The site on this target, a DUF6894 domain-containing protein from Microvirga brassicacearum, posed a problem of mixed chemistry. Aliphatic and aromatic side chains from its strands, helices and loops formed a greasy surface bordered by many acidic residues. A binder had to cover the nonpolar part while keeping nearby charges paired or exposed to water.

Target sequence: MRCYFNLVNGTEEIIDYDGIEVSGIEQARTQALKAIAELRQEDSDLAGEWKNWRLDVADSDGQVLFTISLAIDLH

Starting binder, a 94-residue minibinder: SKKKKKKLKKKAEKILEKYRKRYLKDEEDEEIYEEIVEKVDELAEKDPEKALKFAIKLFMAGIVKLRIHERLGGNPEKLARRLAKTFLRLLYRQ

Predicted starting complex, target first:
């Protein structure tokens, strides 16, 4: 199946027009979480700039399959 | 204020360089990158905070999307080039 990795906040969107083939929703979620974790570790001083963003992962019909917040706070 | 403007401009340039080093390695990409840097510098002369936000947005979009695609077996260089061209068009509309 093909998934599209869109970045969204309250006023802006950065749409993934290309998408990519995935073996399933769990693979897409796992790899997205890993990419976000690496971003958080590498550029923690930018946390304030991206904490209001989320990743909306959609199928080819535009249906959002799942969402991941870029601000992963446990507090 | 001049110290703050210079600091914000340097931070924006460092963020753009991170993007270049990772994903814009070809000779064609160098021209696109140089034009982005030129336009961001022009914006920074008028509004350094806006220029920094733009560089951060490109970095965030690039790193998250490009890393996800790369981890899934995609071609991150092609996507990075397209993202850079899209952002350059947005800079020209400023």

Every structure and change in binding described here came from a computer model, and none was measured. The binder laid its third helix across the site, with its first and fourth helices reaching the edges. Each design was made from, and compared with, the best design so far.

R71V, in the binder's third helix, was predicted to impair binding. Arg71 had hydrogen-bonded to the target's Gln31, lain against Lys34 despite their like charges, and formed a salt bridge with Glu38. Valine only touched Gln31. A short nonpolar side chain probably lacked both the reach and the polar tip that this target helix suited.

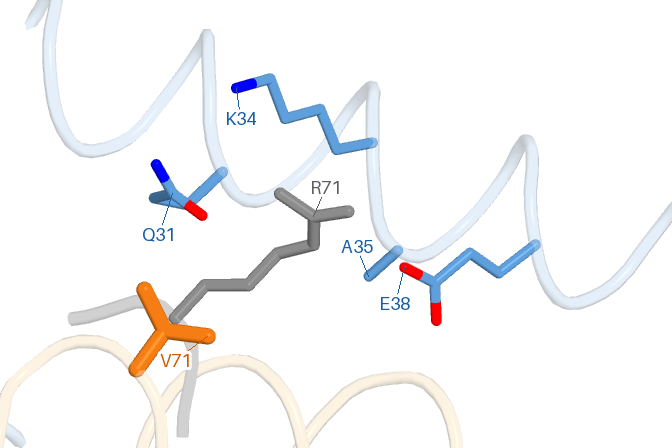
R71V beside the target's Gln31, Lys34, Ala35 and Glu38, with the old side chain in gray, the new one in orange and target residues in blue. The close-ups each come from a single predicted structure, whose polar contacts are dashed; the text goes by what most predictions agree on, which may be fewer bonds.

R67D, a turn earlier on the same helix, left predicted binding about where it was. The binder's Arg67 had formed salt bridges with the target's Glu38 and Glu42, whereas aspartate put a negative charge near Glu38. The contacts did not explain this tolerance, though exposed salt bridges often contribute little because water competes for both partners. The starting sequence stayed in place.

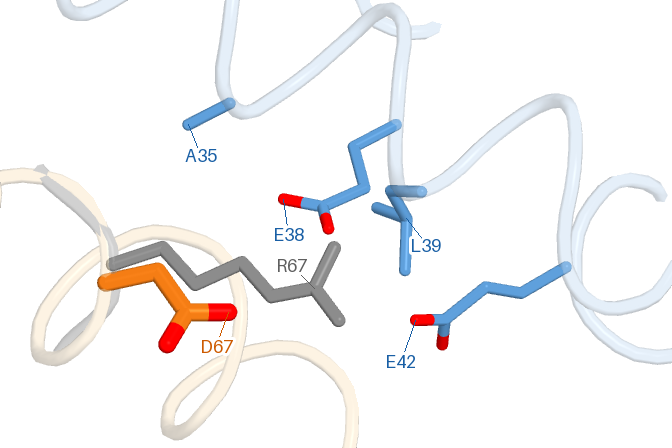
R67D with the target's Ala35, Glu38, Leu39 and Glu42.

K57E+R82E came out ahead in the prediction and became the best design so far. In the binder's third helix, Lys57 had paired with the target's Glu12 and touched Ile14 and Trp53; glutamate rested against Trp53 and hydrogen-bonded to it. In the fourth helix, Glu82 replaced a salt bridge to the target's Asp18 with a like-charge approach. The new hydrogen bond may have helped, as may fresh nonpolar contact between the binder's Val64 and the target's Trp50, but neither swap was tested alone.

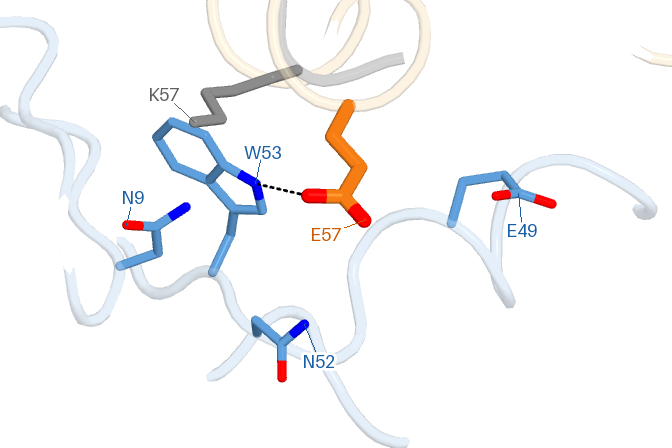
K57E, with the old binder laid onto the new pose, among the target's Asn9, Glu49, Asn52 and Trp53.

With L79V, predicted binding was essentially unchanged, and the swap was not kept. Leucine and valine at this spot in the binder's fourth helix both merely grazed the target's Asp18, so there was probably little to lose by shortening the side chain.

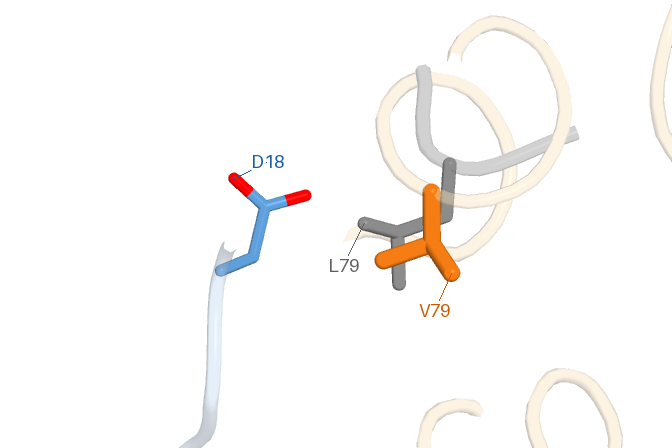
L79V near the target's Asp18.

A61P+R71V was predicted to bind far worse. Val71 again gave up arginine's polar contacts with the target's Gln31 and Glu38. Proline touched the target's Leu7 and Trp53 just as the binder's Ala61 had, but the hydrogen bond from binder Glu57 to Trp53 disappeared. Proline lacks a backbone NH and may have strained the third helix, adding to the cost of Val71, although its own share was not isolated.

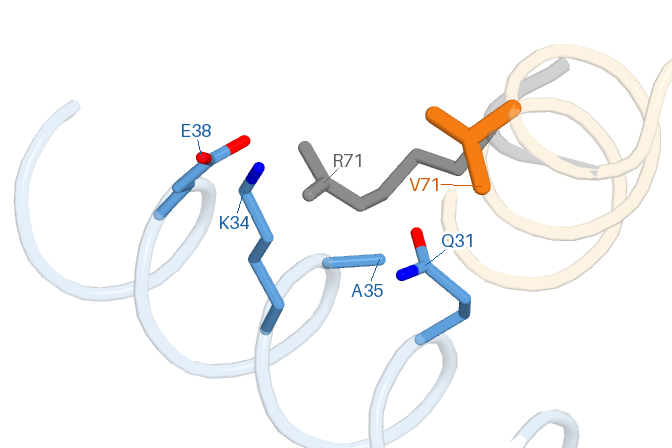
R71V, from A61P+R71V, with the target's Gln31, Lys34, Ala35 and Glu38.

V64I made no real difference to the prediction and was set aside. The binder's Val64, midway along the third helix, sat against the target's Leu7, Leu39 and Trp50. Isoleucine kept Leu39 and Trp50 but lost Leu7, so its extra carbon apparently bought no better fit.

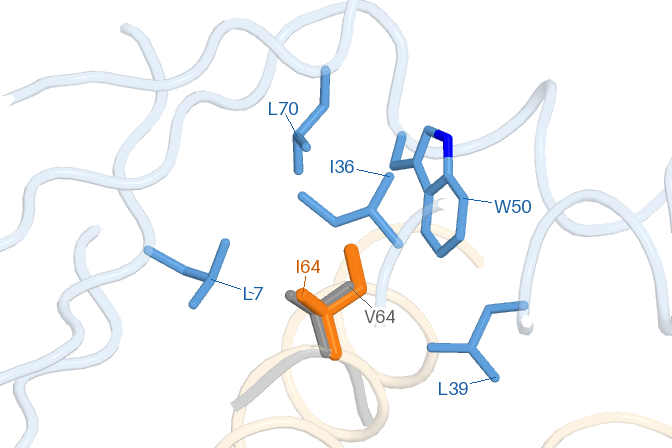
V64I among the target's Leu7, Ile36, Leu39, Trp50 and Leu70.

The predicted effect of G62A was neutral, so glycine stayed. The binder's Gly62 had only brushed the target's Ile14, and alanine made no lasting contact. Alanine generally favors helices more than glycine does, but no benefit showed here.

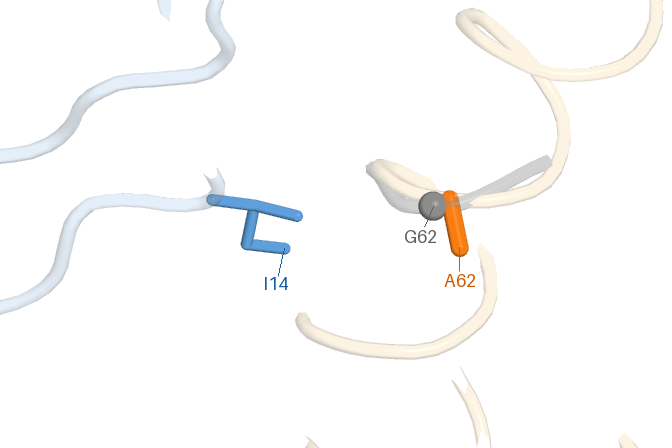
G62A near the target's Ile14.

M60W was predicted to strengthen binding and was carried forward. The binder's Met60, in the third helix, had lain against the target's Leu46 and Trp50. Tryptophan kept both and also reached Leu39 and Asp43. Its broad, rigid ring probably covered more of the surface where the target's helix ran into a loop.

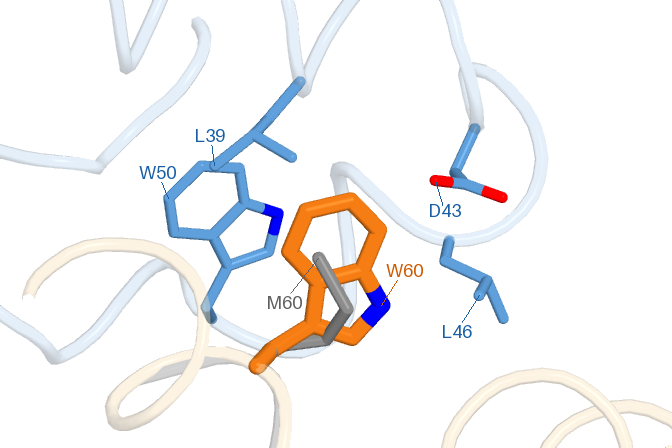
M60W with the target's Leu39, Asp43, Leu46 and Trp50.

L83N came out level in the prediction and was not adopted. In the binder's fourth helix, leucine and asparagine alike made only glancing contact with the target's Ile14. Trading a greasy side chain for a polar one likely mattered little because so little of it met the target.

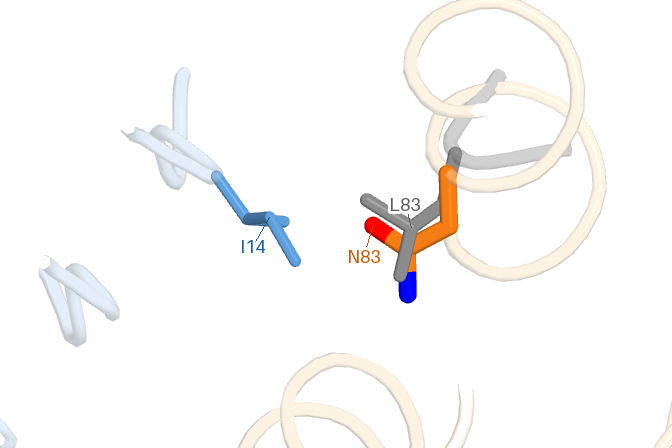
L83N near the target's Ile14.

For W60I, the predicted effect was negative. Isoleucine still touched the target's Leu46 and Trp50, but it surrendered the contacts that the binder's Trp60 had made with Leu39 and Asp43. Methionine had fallen short in the same way, suggesting that this position needed breadth as well as nonpolar character.

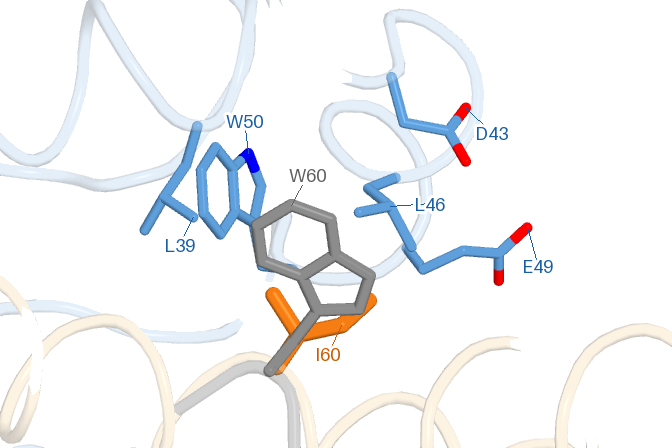
W60I with the target's Leu39, Asp43, Leu46, Glu49 and Trp50.

L72A was predicted to weaken binding. Toward the end of the binder's third helix, Leu72 had nestled among the target's Phe5, Ile20, Val22, Gln27 and Gln31. Alanine reached only Ile20, and the neighboring binder residues His69 and Arg71 also lost some packing. The small side chain presumably left a largely nonpolar pocket unfilled.

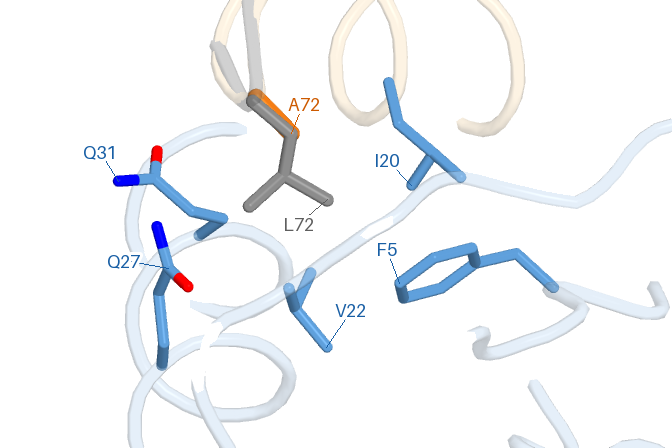
L72A among the target's Phe5, Ile20, Val22, Gln27 and Gln31.

I63Y came out behind in the prediction. The binder's Ile63, in the third helix, leaned on the target's Leu39, and tyrosine did the same without finding another partner. The contacts offered no clear cause, but the bulkier ring and its hydroxyl may have fitted poorly.

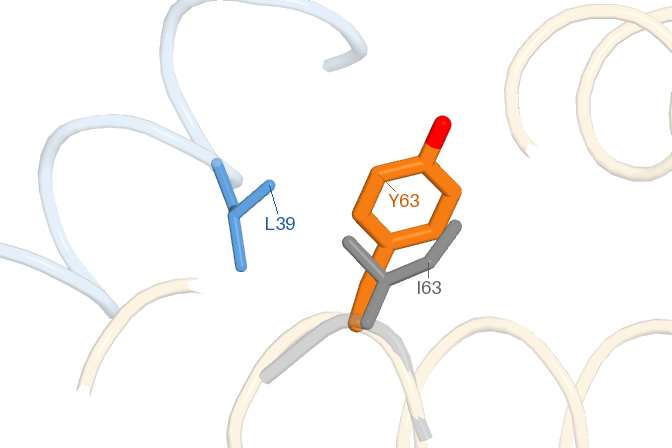
I63Y against the target's Leu39.

A61L was predicted to improve binding, making it the best design so far. The binder's Ala61 had touched the target's Leu7 and Trp53, and leucine extended to Leu70 as well. Next door, the binder's Trp60 gained contact with the target's Arg40 and Ile72, along with a hydrogen bond to Asp43. Leucine seems to have filled spare nonpolar space and helped its neighbor settle, without the backbone penalty that proline brings to a helix.

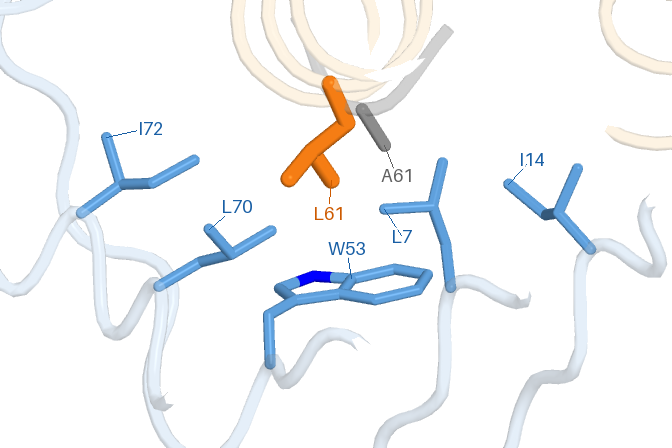
A61L among the target's Leu7, Ile14, Trp53, Leu70 and Ile72.

V64I+L83K was predicted to bind worse. At binder position 64, isoleucine kept the target's Leu39 but exchanged Leu70 for Trp50. Lys83, replacing a leucine that scarcely met the target, formed a salt bridge with its Asp18. The binder shifted on the site, and its Trp60 lost both the contact with the target's Arg40 and the hydrogen bond to Asp43. V64I had been neutral before Trp60 and Leu61 arrived, so either new crowding or the lysine could have been responsible.

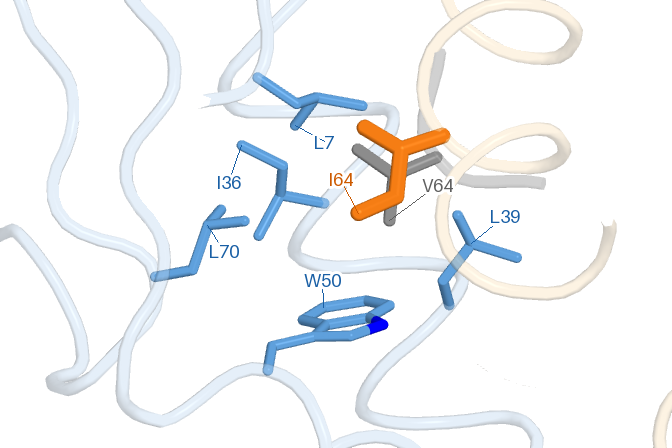
V64I, from V64I+L83K, with the target's Leu7, Ile36, Leu39, Trp50 and Leu70.

L83N, now on the binder carrying Leu61, was predicted to bind about equally well, and Leu83 was retained. Leucine had skimmed the target's Ile14, and asparagine skimmed Ile14 and Ile15, again suggesting a marginal position.

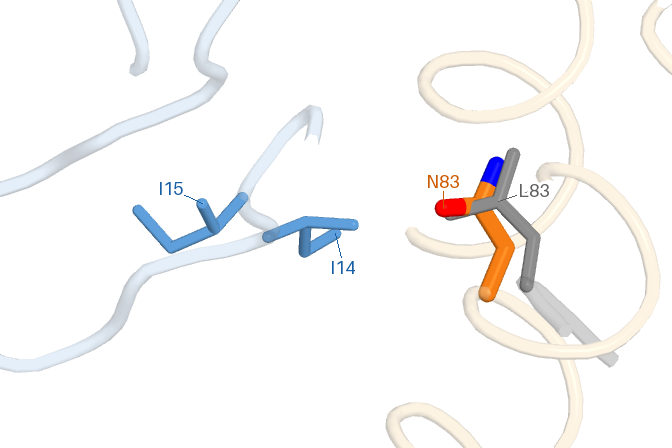
L83N near the target's Ile14 and Ile15.

I56L+I63A had a large negative predicted effect. In the binder's third helix, Ile56 had hardly touched the target's Leu46, while leucine lay against Glu49. Ala63 still met the target's Leu39, with much less side chain than isoleucine had offered. The binder's Trp60 lost its hydrogen bond to the target's Asp43, and binder Lys14 and Lys18 lost salt bridges to Asp45 and Glu42. The swaps flanked Trp60 and may have loosened its support, but their effects could not be separated.

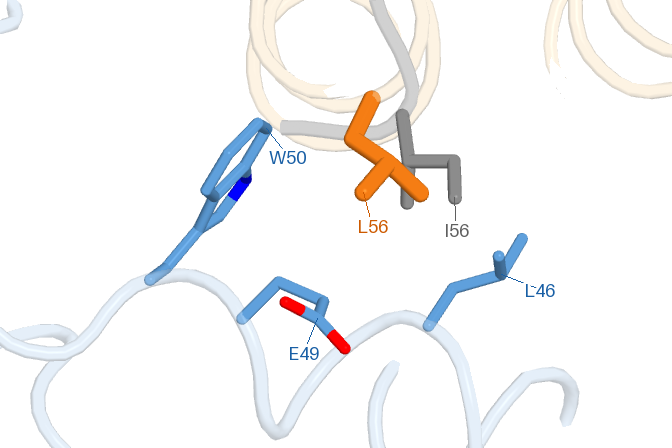
I56L, from I56L+I63A, with the target's Leu46, Glu49 and Trp50.

The best design overall carried K57E+M60W+A61L+R82E. It was predicted to bind far better than the starting binder, and its interface was modelled with confidence.

Final binder sequence: SKKKKKKLKKKAEKILEKYRKRYLKDEEDEEIYEEIVEKVDELAEKDPEKALKFAIELFWLGIVKLRIHERLGGNPEKLARELAKTFLRLLYRQ

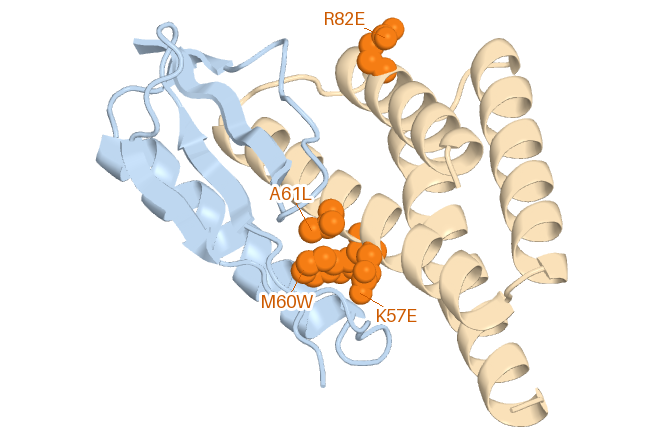
The whole final complex, with the target in pale blue, the binder in pale orange and the side chains that differ from the start as orange spheres.

The predictions favored a binder whose third helix filled the target's nonpolar surface closely. They preferred a broad aromatic ring at binder position 60, against the target's Leu39 and Asp43; leucine at 61, against Leu7, Trp53 and Leu70; and leucine at 72, in the pocket by Phe5, Ile20 and Val22. Medium-sized branched side chains served at 63 and 64. The binder's Lys65, Ile68 and His69 also contacted the target but were never varied.

Among polar binder positions, the predictions favored long, positive Arg71 beside the target's Gln31 and Glu38, and supported Glu57 and Glu82 only as a pair. Salt bridges alone were a poor guide, since Arg67 could be reversed in charge with little predicted effect. Positions 62, 79 and 83 tolerated the modest single swaps tried. The changes to avoid were shrinking 60, 71 or 72 and placing tyrosine at 63. Proline at 61, lysine at 83, leucine at 56 and alanine at 63 remained suspect, each having appeared only in a pair predicted to weaken binding.